Researcher: The binder covers a largely helical, hydrophobic surface of the bacterial DNA sulfur modification protein DndE. It is a nanobody, and both chains are numbered sequentially, without an antibody numbering scheme.

Target sequence: MIGAPVETVRVNELGKRHLSTLKRRTGIKNWNVICRWALCLSLADPSRPPVIDKGNWSNVEMSWSTFAGQYRELYALVLQARCQQDGFEGGQEVLAEQFRLHLHRGLTNLVSREETRDLKGFLGLVAS

Starting nanobody: EVQLVESGGGLVQAGGSLRLSCVASGITLEKHLMAWYRQPPGNERDWVATILGGLTAYADSVKGRFTVSRDNAKNTLYLQMNSLEPEDTATYYCWDFLREIWGQGTLVTVSS

The predicted pose of the binder on its target:
Amino acid sequence: MIGAPVETVRVNELGKRHLSTLKRRTGIKNWNVICRWALCLSLADPSRPPVIDKGNWSNVEMSWSTFAGQYRELYALVLQARCQQDGFEGGQEVLAEQFRLHLHRGLTNLVSREETRDLKGFLGLVAS
Amino acid sequence: EVQLVESGGGLVQAGGSLRLSCVASGITLEKHLMAWYRQPPGNERDWVATILGGLTAYADSVKGRFTVSRDNAKNTLYLQMNSLEPEDTATYYCWDFLREIWGQGTLVTVSS
């Protein structure tokens, strides 16, 4: 049984700007939907995510349960598998840190893609 | 339009093997969080395996017996099932977590 990597999902101010831009472009109203896509995009990228600014957290936050919905354990399991693939020890602090790095890289990558200019593009994000 | 179509189910004897396929159209599976679920007769759908990029995870009941994989050129998700048991009898579905869409399912029956 693997628990949530974080109790509260938070983004820094840059992450908030990316979320706001993506919400405006796509009309998607729920932050958790955008954040799920962001996390998955980053986890699927084999490179390690860069560091983020930890001193500038925004007011955007949600519980792990709100982020993951009915698949709380599955998102946590996939993150743990990524950490193992990268050679990290599976402590709670490592999982929390990697979650934050992947979430923020994912938001940056989403906002920079042409496919996220509107809802149709976003929903077809990985269509060739 | 996005579609997921499972195939490869059938009747197999206990101890046997079977390979399921899930062909996707309208999305590129490579970057989607995908899973196999199964619904035993008269029961709810249970998680079996998940794949995202090169990452995989399995339910304890299938570890070591089932393998999930993906062929990006064919845009197809696979579930290789070995050492099948009567308890594996179920309709198997593929699921896309990001688009929240199910396939129609393929029935696997394992006889004793």

How do they meet?

Modeller: All structures and outcomes here are computed rather than measured, with binding changes reflecting how a structure prediction model rates each variant's interface. The binder's CDR1 touches target Trp37, Cys40, Tyr75 and Val126. CDR2 covers the patch around target Leu43 and Val78, while CDR3 reaches Arg36, Trp37 and Tyr71.

Researcher: What happens with L52V and L55R in CDR2, plus L98Y in CDR3?

Modeller: The predicted effect is strongly negative, and the starting design stays. Binder Leu52 originally rests against target Cys40, Leu43, Ala44 and Val78, Leu55 against Leu43, Arg82 and Gln85, and Leu98 against Arg36, Trp37 and Cys40. The variant cannot be placed reliably, so blame is unassigned, though an arginine near target Arg82 could be repelled.

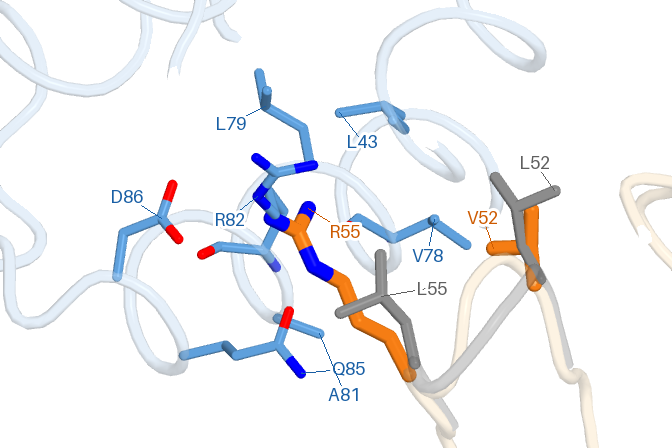
L55R and L52V overlaid on the earlier pose near target Leu43, Val78 and Arg82, with old side chains gray, new ones orange and target residues blue. These views use one predicted model apiece and draw its polar contacts as dashes; the text counts only contacts that most of the models share.

Researcher: And K31L in CDR1?

Modeller: It is predicted to be beneficial and becomes the best design so far. The lysine only grazes target Cys40 and Leu41, whereas leucine lies against Val126. An uncharged, greasy side chain probably suits these nonpolar neighbors better.

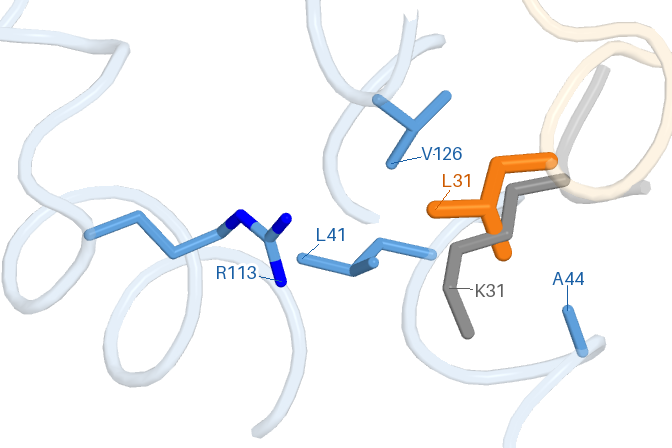
K31L with target Leu41, Ala44 and Val126.

Researcher: With Leu31 in place, what about G53F, F97I and L98I?

Modeller: Predicted binding is sharply reduced. Binder Phe53 gains contact with target Ala44, but Ile97 trades Tyr71 for Tyr75, and Ile98 loses Arg36. Isoleucine branches close to the backbone and may fit less well, although the mutations' effects cannot be separated.

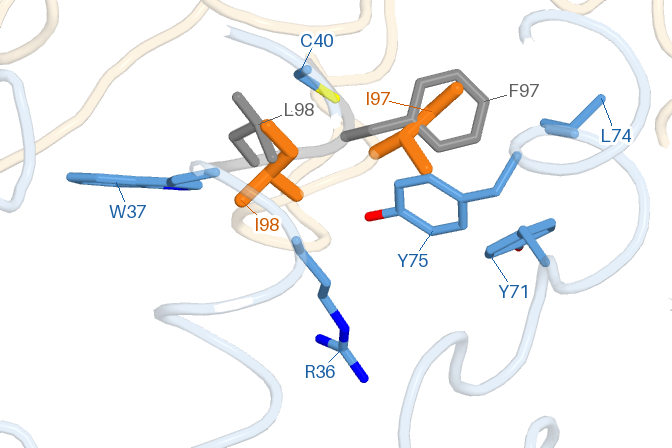
L98I and F97I with target Arg36, Trp37, Tyr71 and Tyr75.

Researcher: What does L98V do alone?

Modeller: It is computed to be unfavorable. Valine keeps target Trp37 but gives up Arg36 and Cys40. Both side chains are hydrophobic, so the likely problem is reach: valine is a carbon shorter.

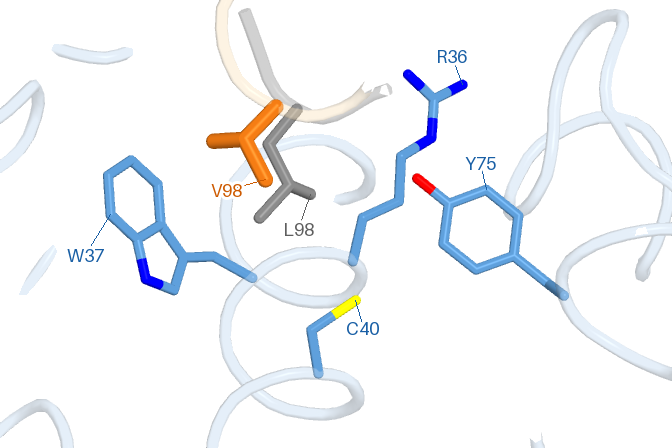
L98V with target Arg36, Trp37 and Cys40.

Researcher: How about L33R in CDR1, with L55V and R99K?

Modeller: That is predicted to be strongly deleterious, and no dependable complex emerges. Binder Leu33 normally sits against target Cys40 and Tyr75, where burying a charge could be costly. However, Leu55 also shrinks, and lysine replaces an Arg99 that touches target Trp37 and hydrogen-bonds to Leu123's backbone.

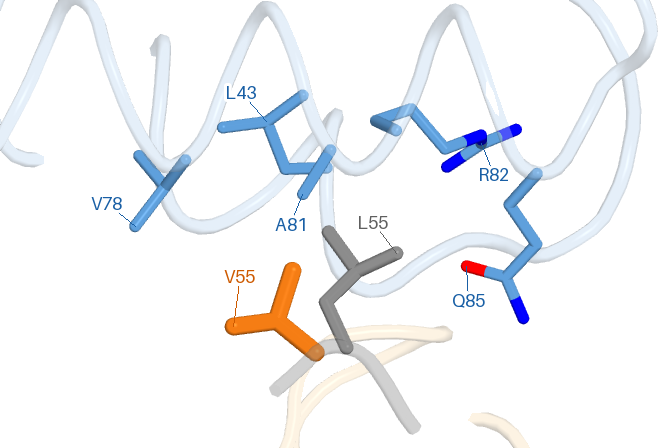
L55V with target Leu43, Arg82 and Gln85.

Researcher: What follows from G54A, A57S and R99L?

Modeller: Predicted binding is essentially unchanged, so the mutations are not kept. Binder position 54 still brushes target Gln85, and position 57 still meets Leu77. Leu99 loses the hydrogen bond to target Leu123 and hardly reaches Trp37, suggesting that the arginine's contacts are dispensable in this combination.

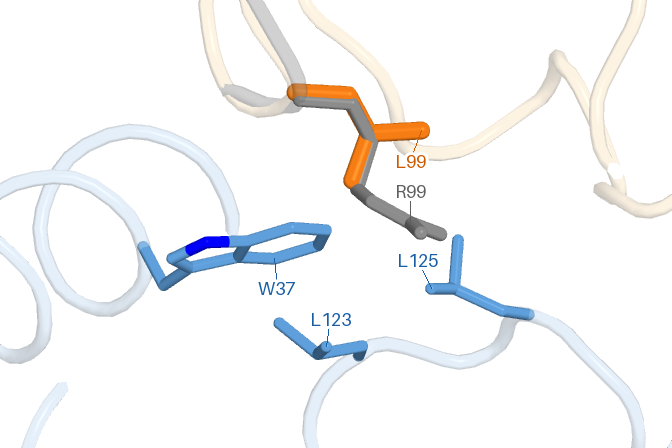
R99L with target Trp37 and Leu123.

Researcher: And L52P together with F97I?

Modeller: The pair is computed to be highly unfavorable, with no trustworthy binding arrangement. Proline restricts the backbone and lacks leucine's reach, which could spoil the fit around target Cys40 and Val78. Removing binder Phe97's ring from target Tyr71 and Leu74 may contribute too.

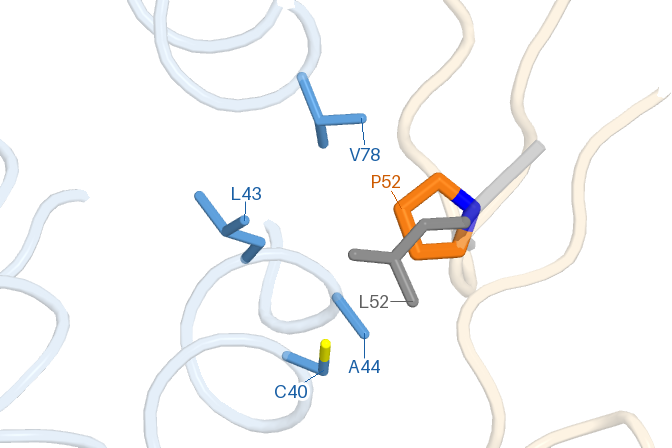
L52P with target Cys40, Leu43, Ala44 and Val78.

Researcher: What about T28Q in CDR1, with L98I?

Modeller: The predicted effect is negative, and large. Binder Thr28 hydrogen-bonds to the backbone of target Val126 and Ala127, while glutamine merely skims that stretch. Ile98 retains only target Trp37, much as valine does. Weaker contact at either site could explain the loss.

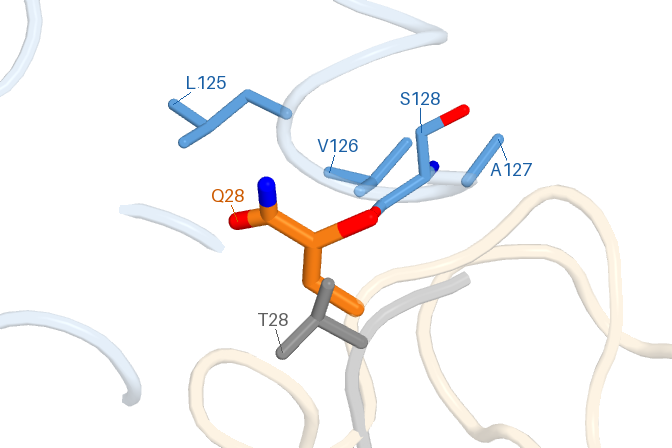
T28Q with target Leu125, Val126 and Ala127.

Researcher: Suppose T28K is combined with W95Y and L98V in CDR3?

Modeller: Predicted binding is reduced. Binder Lys28 exchanges threonine's hydrogen bonds for contact with target Ser128, and Tyr95 keeps an aromatic ring against Tyr71. Val98 again reaches only Trp37. Since L98V is unfavorable by itself, the other mutations need not be responsible.

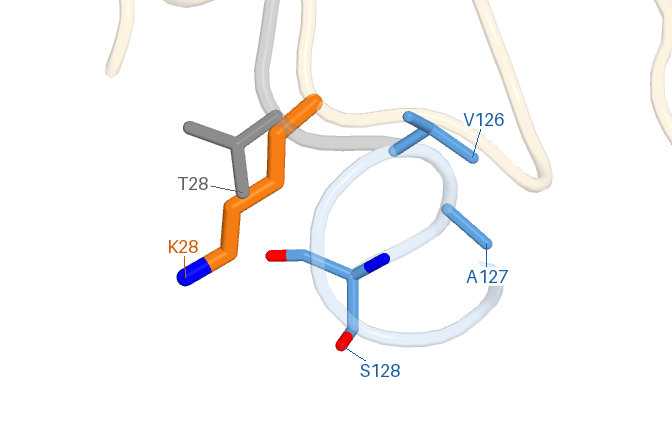
T28K with target Val126, Ala127 and Ser128.

Researcher: What does L52F do on its own?

Modeller: It is predicted to be severely deleterious, leaving the binder without a credible position on the target. Phenylalanine is still hydrophobic, so I infer that the space among target Cys40, Leu43, Ala44 and Val78 is selective for shape, accepting leucine but not a broad, rigid ring.

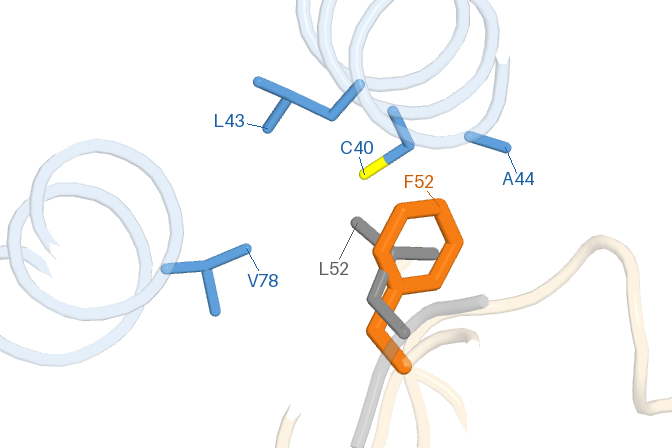
L52F with target Cys40, Leu43, Ala44 and Val78.

Researcher: And L31K with L55R and L98Y?

Modeller: Predicted binding is greatly reduced, and the docking is uncertain. This reverses the favorable mutation beside target Val126, brings positive charge toward Arg82 and adds bulk near Trp37. Binder Leu52 is intact, so keeping it is not enough to preserve the modelled interface.

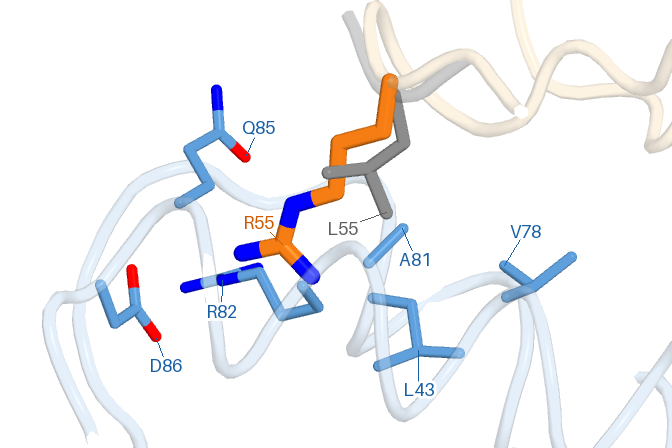
L55R overlaid on the earlier pose near target Leu43, Arg82 and Gln85.

Researcher: What if L52F comes with G53Q?

Modeller: The combination is computed to be very unfavorable, without a convincing complex. Binder Gly53 lies just within reach of target Ala44, and glutamine there does not compensate for the neighboring ring. L52F alone could account for the result.

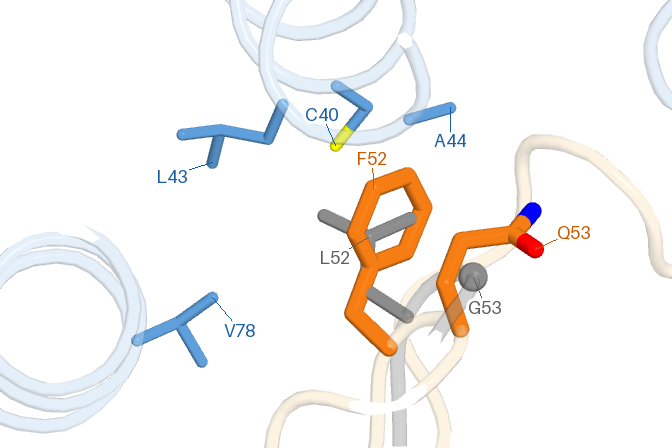
L52F and G53Q with target Cys40, Ala44 and Val78.

Researcher: And G26N in CDR1, with L52F and G53A?

Modeller: The predicted effect is strongly negative, again with no reliable placement. Binder Gly26 has only a glancing contact with target Ala127. Replacing glycines can restrict a loop, but any such effect is masked by Phe52.

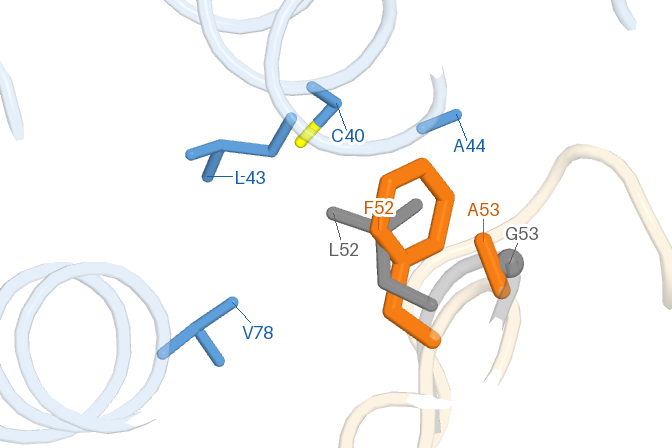
L52F and G53A with target Leu43, Ala44 and Val78.

Researcher: How do L55F and F97A fare?

Modeller: Together they are predicted to be neutral and are not carried forward. Binder Phe55 keeps leucine's partners, target Leu43, Arg82 and Gln85. Ala97 leaves Tyr71 and only lightly touches Leu74, but binder Leu33 and Ala35 now meet Leu74. Neighbors may be making up for the missing ring.

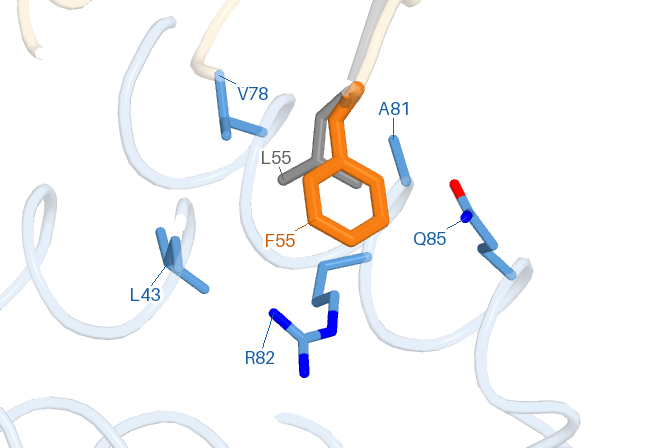
L55F with target Leu43, Arg82 and Gln85.

Researcher: What about E30R in CDR1, with L55I and F97L?

Modeller: Predicted binding is improved, making this the best design so far. Binder Ile55 keeps target Leu43 and Arg82 and swaps polar Gln85 for nonpolar Val78 and Ala81. Leu97 adds Tyr75 to Tyr71 and Leu74, while position 30 makes no lasting contact before or after. Better hydrophobic packing is plausible, but no single mutation can be credited.

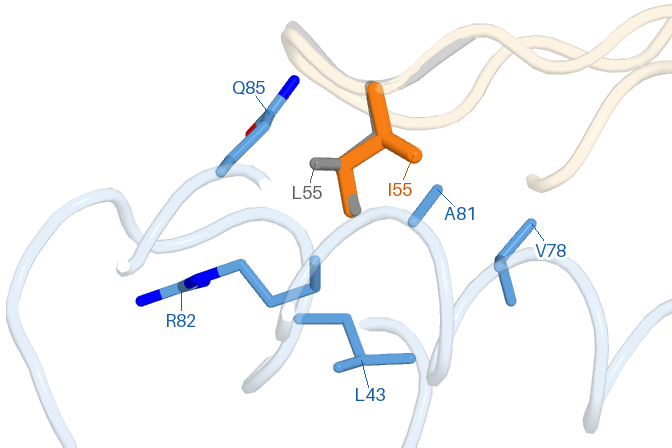
L55I with target Leu43, Val78, Ala81 and Arg82.

Researcher: Carrying those forward, what do L52E, T56Y and W95I do?

Modeller: They are computed to be unfavorable. Binder Glu52 brings charge into a nonpolar site and loses target Leu43 and Ala44. Tyr56, like threonine, scarcely reaches Ala81. Ile95 leaves target Tyr71, as do the binder's framework residues Tyr37 and Trp102, so both patches probably suffer.

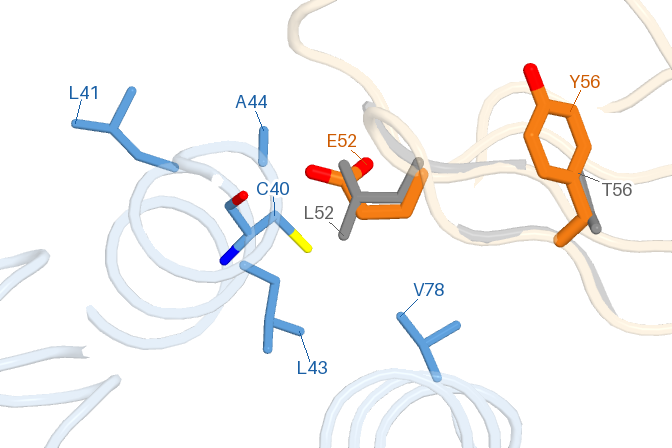
L52E and T56Y with target Cys40, Leu43, Ala44 and Val78.

Researcher: And T28I by itself?

Modeller: Predicted binding is about unchanged, and threonine stays. Contact moves from target Val126 to Ala127 and Ser128, while binder Leu31 loses a contact with target Leu41. This looks like an even exchange along the target's C-terminus.

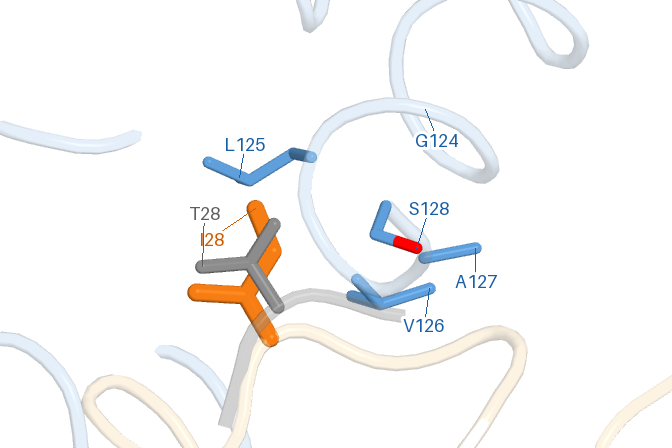
T28I with target Val126, Ala127 and Ser128.

Researcher: What about L52P, G54L and I55T, all in CDR2?

Modeller: They are predicted to be highly deleterious, and the complex is poorly defined. Beforehand, binder Gly54's backbone hydrogen-bonds to target Gln85, with Leu52 and Ile55 covering Leu43 and Val78. The mutations probably both distort that loop and shrink its hydrophobic surface.

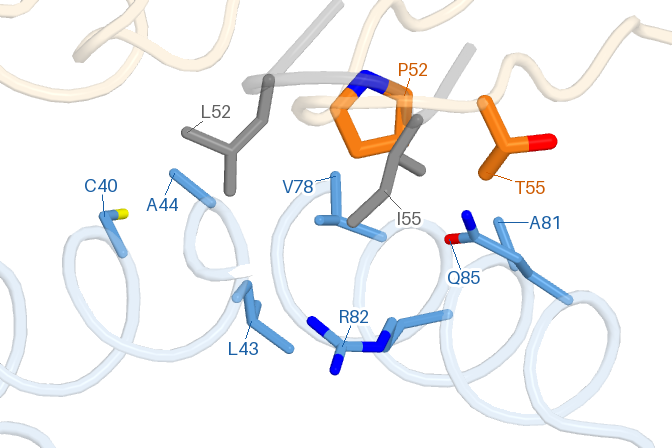
I55T and L52P with target Leu43, Val78 and Arg82.

Researcher: And T28I paired with L97A?

Modeller: The predicted effect is positive, and both are kept. Binder Ile28 lies along target Val126, Ala127 and Ser128, with a backbone-to-backbone hydrogen bond to Val126. Ala97 gives up most of leucine's packing, while binder Ala35 gains target Leu74. Since T28I alone is neutral, the smaller residue at 97 seems to help in this setting, perhaps by letting the binder settle differently.

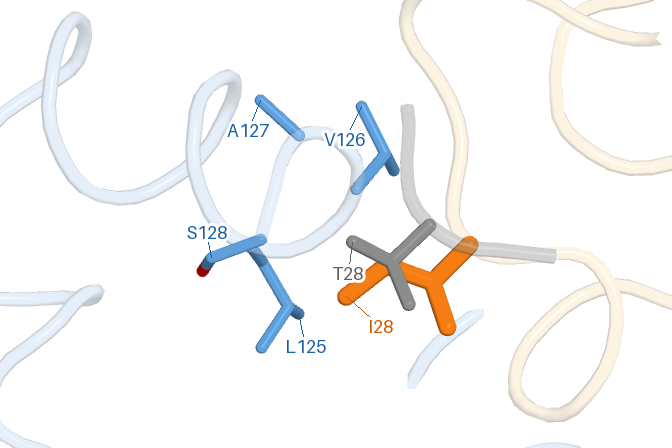
T28I with target Leu125, Val126, Ala127 and Ser128.

Researcher: Which design is best overall?

Modeller: That last variant, carrying T28I, E30R, K31L, L55I and F97A relative to the start. Its predicted binding is greatly improved, and its interface is modelled with confidence.

Final nanobody: EVQLVESGGGLVQAGGSLRLSCVASGIILRLHLMAWYRQPPGNERDWVATILGGITAYADSVKGRFTVSRDNAKNTLYLQMNSLEPEDTATYYCWDALREIWGQGTLVTVSS

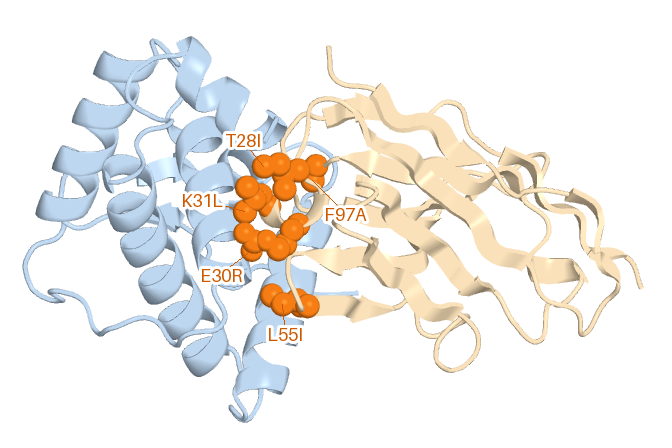
The final complex, with the target pale blue, the binder pale orange and side chains that differ from the start as orange spheres.

Researcher: So what does this target want from a binder?

Modeller: The predictions favor well-fitted aliphatic side chains on its helices: binder Leu52 among target Cys40, Leu43, Ala44 and Val78, and Leu98 across Arg36, Trp37 and Cys40. Leu33 and Ile55 extend that cover, though position 55 also tolerates leucine or, alongside Ala97, phenylalanine. Leucine beats lysine at 31, and Ile28 against the target's C-terminus works together with a small Ala97.

The final model also has binder aromatics Tyr37, Trp47, Trp95 and Trp102 around target Tyr71, Leu74 and Leu77. Its polar links include binder Glu100 to target Arg36, Tyr37 to Glu73 and Gly54's backbone to Gln85, none tested individually.

The clearest things to avoid are phenylalanine at 52 and valine at 98. Proline or glutamate at 52, arginine at 33 or 55, and isoleucine or tyrosine at 98 appear only in unfavorable combinations, so they are suspect. Overall, the predictions favor hydrophobic side chains sized to each site over extra bulk or buried charge.